# Side-chain swaps in a minibinder against a helix-turn-helix protein

The target, a helix-turn-helix protein from Solimicrobium silvestre: MLSILNIRFMNIQKTISLIKSAGLTQSQIAKFVGCSAPNISDLANGVHGQVRPSSKVVDGLRKLLSEHGLQEILDP

The starting 88-residue minibinder: GPPPLAKLSRPELKQEKKVIEGDLEAVDEYIEVDYEEYMMTMAEAKENPSKKKALKAKLKKIKARLKRAFARQKRLRRRLREVKKALA

The target site combines helical residues, including N39, D42, L43 and S55 to V57, with loops at G34 to S36, G46 to G49 and V51 to S54. Swapped binder positions from 19 to 40 lie in helix 1, and those from 65 to 72 in helix 2.

All structures and binding outcomes here are computed, not measured. Each mutant is built on and compared with the baseline, the best design so far, and replaces it only if predicted to bind better.

## G to D at position 22, E to Q at 29

Binder G22 grazes target G34, C35 and K56, while E29 rests on target S55. What happens when these change?

Result: The mutant is predicted to bind far worse, with no reliable placement. Aspartate may crowd the space glycine leaves, or position 29 may need its charge.

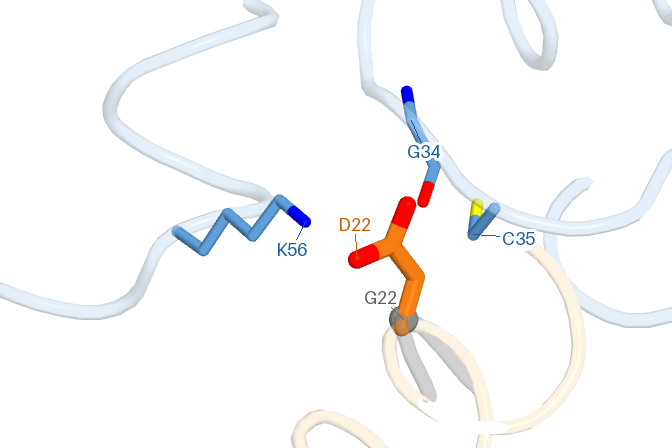
G to D at 22 overlaid on the baseline pose near target G34, C35 and K56, with old side chains gray, new ones orange and target residues blue. Dashes in these pictures mark polar contacts in a single prediction; a bond that most other predictions lack is treated as absent in the text.

## Y to I at position 30, E to D at 36

Binder Y30 hydrogen-bonds to target N39 and lies against L43, H48 and V51. Binder E36 forms a salt bridge with target R52. How do shorter replacements fare?

Result: A large loss is predicted, and the docking is uncertain. Isoleucine lacks the broad ring, and aspartate may fall short of the arginine.

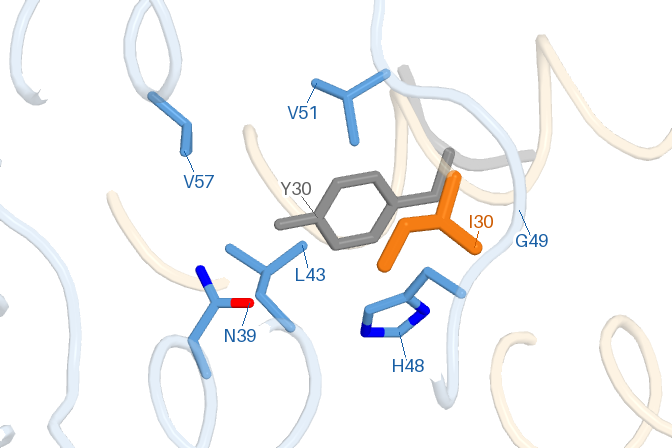
Y to I at 30 overlaid on the baseline pose near target N39, L43, H48 and V51.

## E to Q at position 36, R to L at 68

Binder E36 pairs with target R52, and R68 brushes target V47. What does removing both charges do?

Result: This is expected to be a much weaker binder, with no dependable pose. Glutamine cannot form the salt bridge, which may explain the loss.

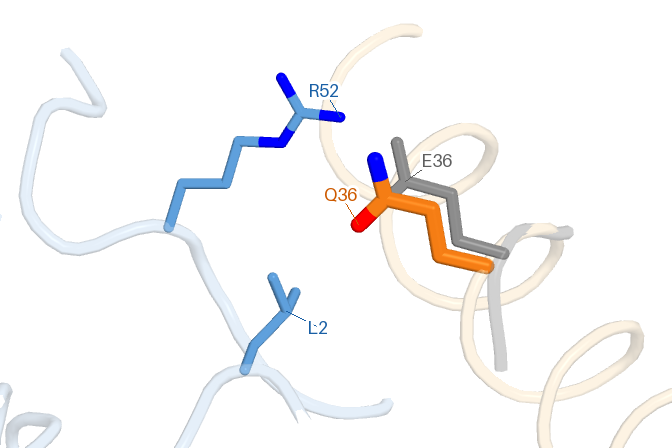
E to Q at 36 overlaid on the baseline pose near target L2 and R52.

## E to D at position 36, M to K at 40

Binder E36 reaches target R52, and M40 touches target M1. Do a shorter acid and a lysine suit them?

Result: Predicted binding is weaker, and the placement is unclear. Aspartate's reach is again suspect, though lysine could also repel the arginine.

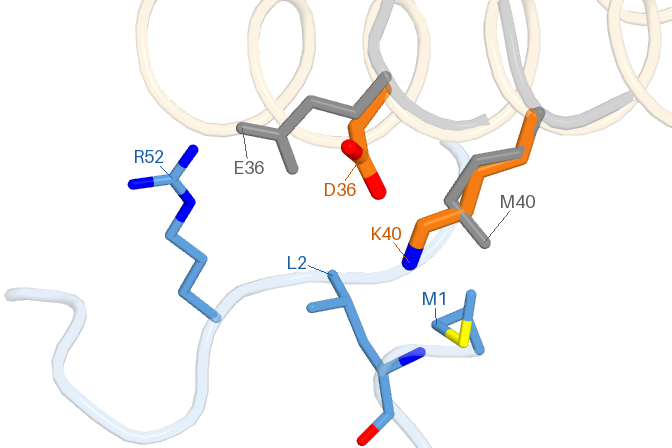
E to D at 36 and M to K at 40 overlaid on the baseline pose near target M1, L2 and R52.

## V to S at position 19, Y to E at 30

Binder V19 sits against target S36, and Y30 covers target L43, H48 and V51. How do more polar residues compare?

Result: The mutant is predicted to bind much more weakly and finds no settled position. Both swaps probably sacrifice nonpolar contact.

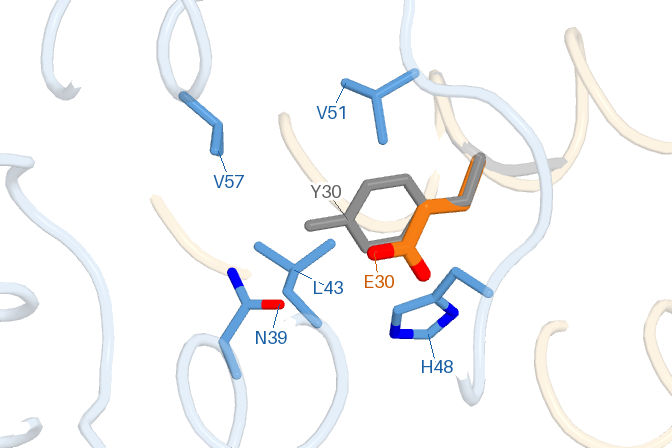
Y to E at 30 overlaid on the baseline pose near target N39, L43, H48 and V51.

## D to N at position 23, E to A at 29, R to H at 72

Binder D23 hydrogen-bonds to target S36, including its backbone. Binder E29 meets target S55, and R72 skims S36. What follows?

Result: Far worse binding is predicted, without a trustworthy pose. Asparagine may accept those hydrogen bonds less well, but the three effects cannot be separated.

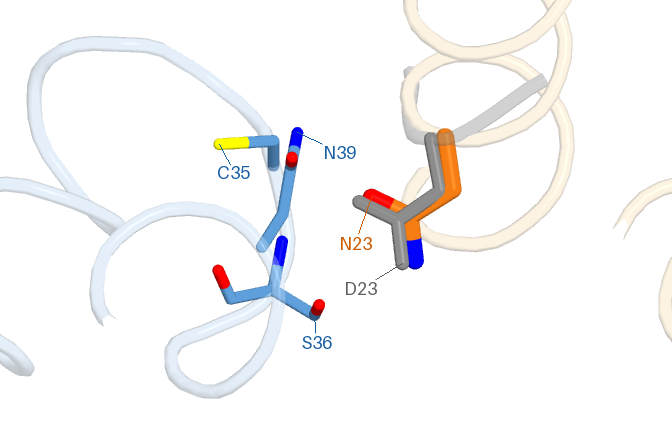
D to N at 23 overlaid on the baseline pose near target C35, S36 and N39.

## E to A at position 29, E to W at 36

These binder glutamates contact target S55 and R52, respectively. Can nonpolar residues take over?

Result: The predicted loss is large, and the arrangement is uncertain. Losing two acids likely matters beside a positively charged patch.

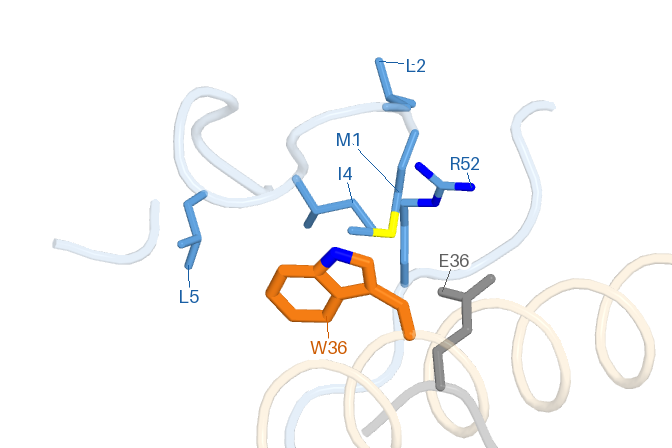
E to W at 36 near target M1, L2, I4, L5 and R52.

## E to Q at position 25, E to G at 32, R to W at 65

Binder E25 lies against target K56, E32 pairs with target R52, and R65 rests on target H48 and G49. How does this combination fare?

Result: A far weaker binder is expected, with no reliable docking. Lost charge pairing is plausible, and tryptophan's own effect is hidden.

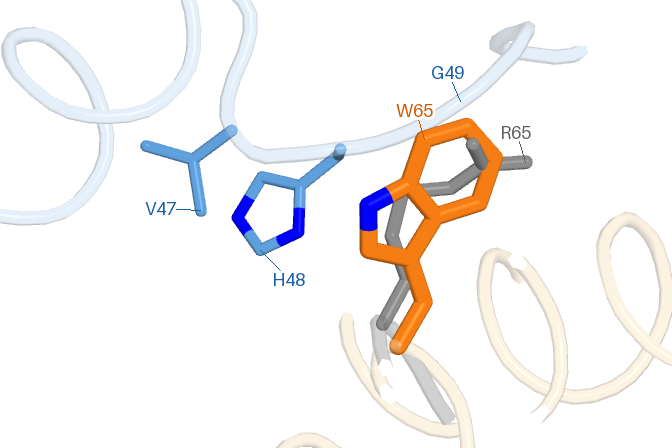
R to W at 65 overlaid on the baseline pose near target V47, H48 and G49.

## A to I at position 26, A to L at 69

Binder A26 only grazes target N39 and V57, and A69 has no lasting contact. What do larger side chains do?

Result: The mutant is predicted to bind better and becomes the baseline. Binder I26 nestles against target C35, K56 and V57, probably filling spare room, while L69 brushes target H48. Binder E29 gains a hydrogen bond to target S54, although the Y30 hydrogen bond, E32 salt bridge and M40 contact disappear.

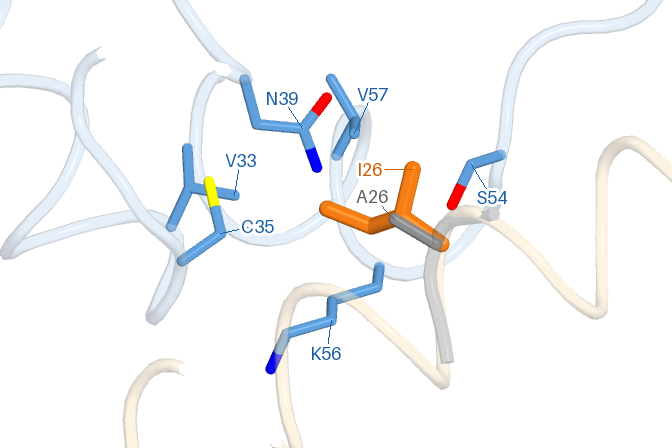
A to I at 26 near target C35, N39, K56 and V57.

## E to K at position 29, E to L at 36, R to Y at 65

Binder E29 now hydrogen-bonds to target S54 and S55, E36 pairs with target R52, and R65 touches target H48. What do these swaps bring?

Result: Predicted binding is far worse, with no clear placement. Lysine cannot accept those hydrogen bonds, and leucine cannot pair with arginine, so either could be responsible.

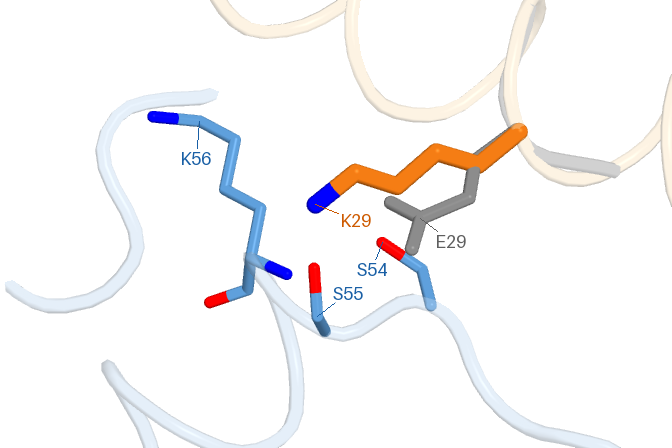
E to K at 29 overlaid on the baseline pose near target S54, S55 and K56.

## G to S at position 22, E to A at 25, E to A at 36

Binder G22 skims target G34, C35 and K56, while E25 and E36 form salt bridges with target K56 and R52. Will small residues serve?

Result: A large loss is predicted, and the pose is unresolved. Removing both salt bridges is the likeliest cause.

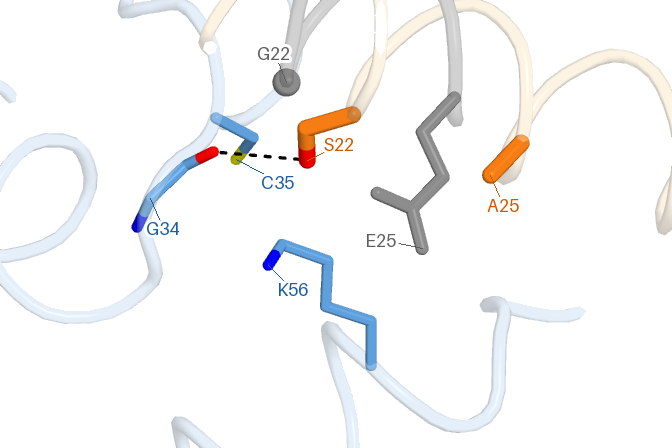
G to S at 22 and E to A at 25 near target G34, C35 and K56.

## D to E at position 23, Y to H at 30

Binder D23 hydrogen-bonds to target S36 and N39, and Y30 lies on target L43, H48 and S54. How do related residues compare?

Result: The mutant is expected to be a much weaker binder, with no dependable fit. Glutamate may overshoot its partners, while histidine offers a smaller, more polar ring.

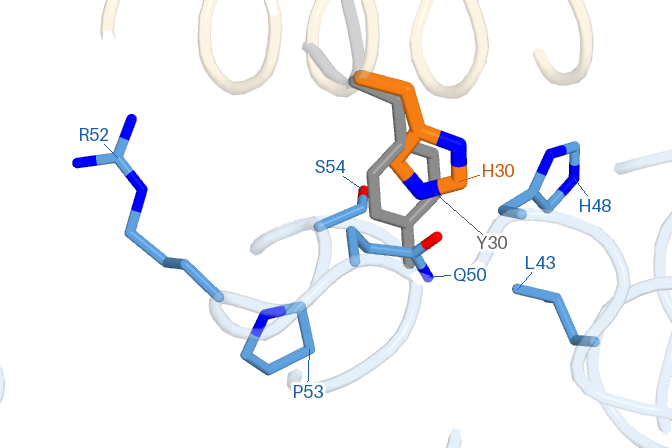
Y to H at 30 overlaid on the baseline pose near target L43, H48, P53 and S54.

## E to Q at position 36, R to E at 65

Binder E36 pairs with target R52, and R65 leans on target H48. What if the acid moves between helices?

Result: Binding is predicted to be worse. Binder Q36 loses steady contact and E65 pairs with target R52 instead, apparently without making up the difference.

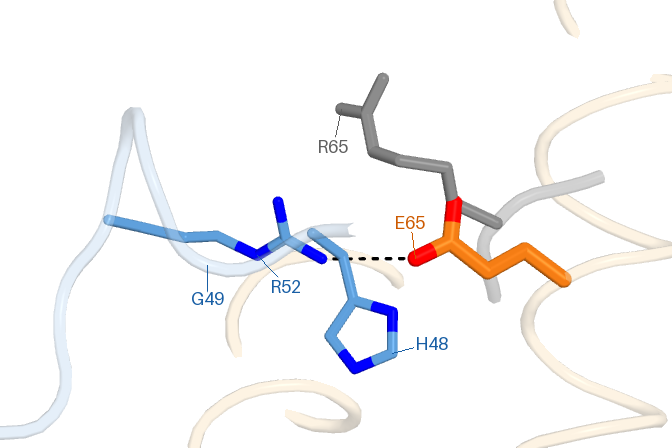
R to E at 65 near target H48, G49 and R52.

## E to F at position 25, I to M at 26, R to E at 65

Binder E25 pairs with target K56, I26 contacts target C35, K56 and V57, and R65 meets target H48. What changes?

Result: The mutant is predicted to bind more weakly. Binder M26 keeps isoleucine's partners and adds target N39, but F25 touches target K56 without a salt bridge. Binder E65 only skims target H48, and Y30 leaves target L43. Any of these losses could contribute.

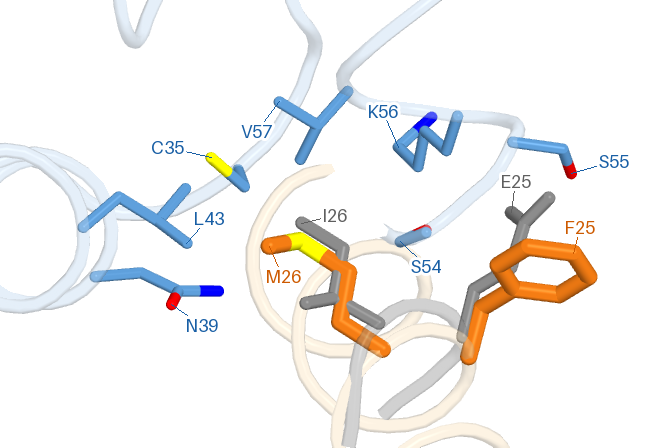
I to M at 26 and E to F at 25 near target C35, N39, K56 and V57.

## V to I at position 19, R to W at 65, R to K at 72

Binder V19 touches target C35 and S36, R65 rests on target H48, and R72 grazes target N39. How does this set fare?

Result: It is predicted to bind far more tightly, and all three swaps enter the baseline. Binder I19 keeps valine's contacts, W65 covers target H48 and G49, and E37 now meets target V51. Binder K72 hydrogen-bonds to target N39 and H48 and forms a salt bridge with D42. The ring and lysine may both help, but neither is tested alone.

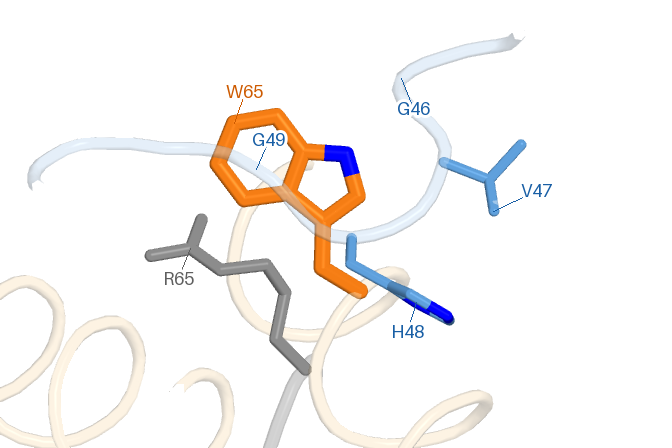
R to W at 65 near target G46, V47, H48 and G49.

## E to M at position 29, D to K at 34

Binder E29 hydrogen-bonds to target S54, and D34 brushes target H48 and G49. What does replacing these acids do?

Result: Much weaker binding is predicted, with no settled pose. Methionine probably forfeits the hydrogen bond, and lysine adds positive charge to an already basic region.

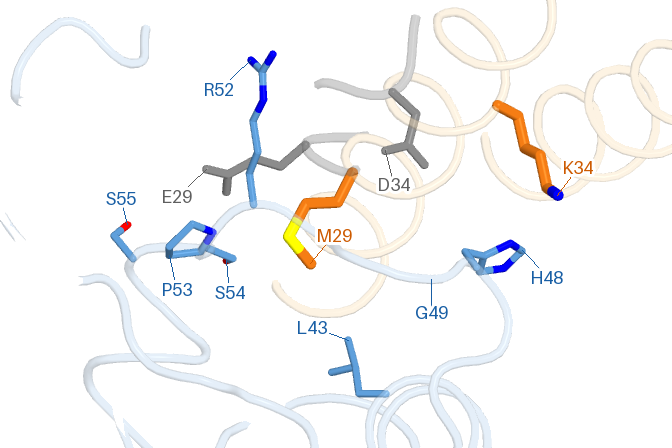
E to M at 29 and D to K at 34 near target H48, G49, R52 and S54.

## V to G at position 33, M to A at 40

Binder V33 lies against target V51 and R52, while M40 has no stable contact. What does trimming them do?

Result: A gain is predicted, and both swaps carry forward. Binder G33 only skims those residues, and A40 stays out of contact. Binder E32 regains its salt bridge with target R52, and E29 hydrogen-bonds to target S55. Less bulk may let the arginine settle, though neither swap is isolated.

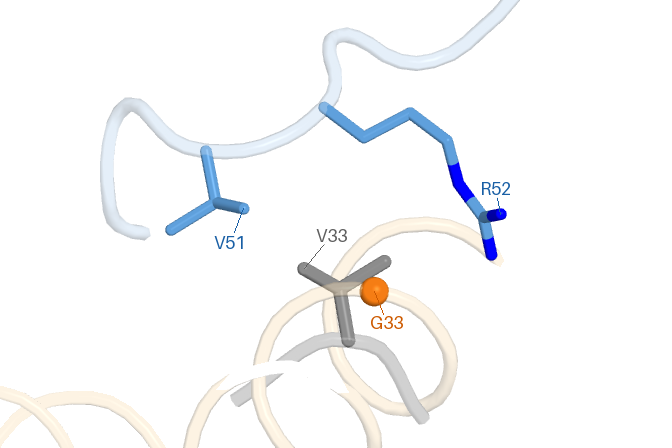
V to G at 33 near target V51 and R52.

## D to L at position 23, E to R at 25

Binder D23 hydrogen-bonds to target S36 and N39, and E25 pairs with target K56. Do leucine and arginine suit these spots?

Result: The mutant is predicted to bind far worse and docks differently. Binder L23 lands on target F9, and R25 has no lasting contact. Lost hydrogen bonds and repulsion from the lysine plausibly dislodge it.

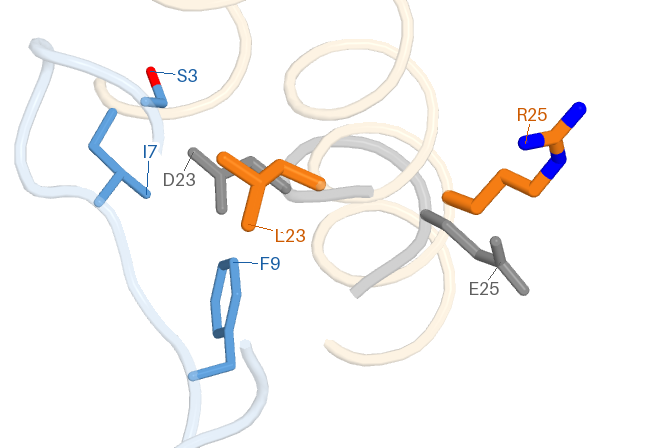
D to L at 23 and E to R at 25, with the old binder overlaid on the new pose and target S3, I7 and F9 drawn.

## The final design and what the target wants

The best design overall: GPPPLAKLSRPELKQEKKIIEGDLEIVDEYIEGDYEEYMATMAEAKENPSKKKALKAKLKKIKAWLKRLFAKQKRLRRRLREVKKALA

It carries I19, I26, G33, A40, W65, L69 and K72, and is predicted to bind far better than the start, with a confidently modelled interface.

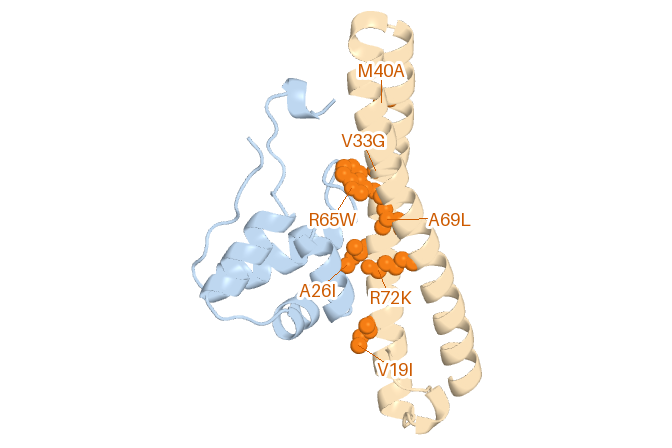
The final complex, with the target pale blue, the binder pale orange and changed side chains as orange spheres.

Every mutant combines swaps, so individual preferences are inferences. The predictions favor acids along binder helix 1: D23 for target S36 and N39, E25 for target K56, E29 for target S54 and S55, and E32 and E36 for target R52. Between them, they favor isoleucine at 26 against target C35 and V57, tyrosine at 30 over target L43 and H48, and little bulk at 33. On helix 2, they favor W65 and L69 against target H48, with K72 reaching target D42.

The predictions argue against neutralizing, reversing or resizing those acids, and against replacing Y30. Enlarging G22 also appears only in mutants predicted to bind worse.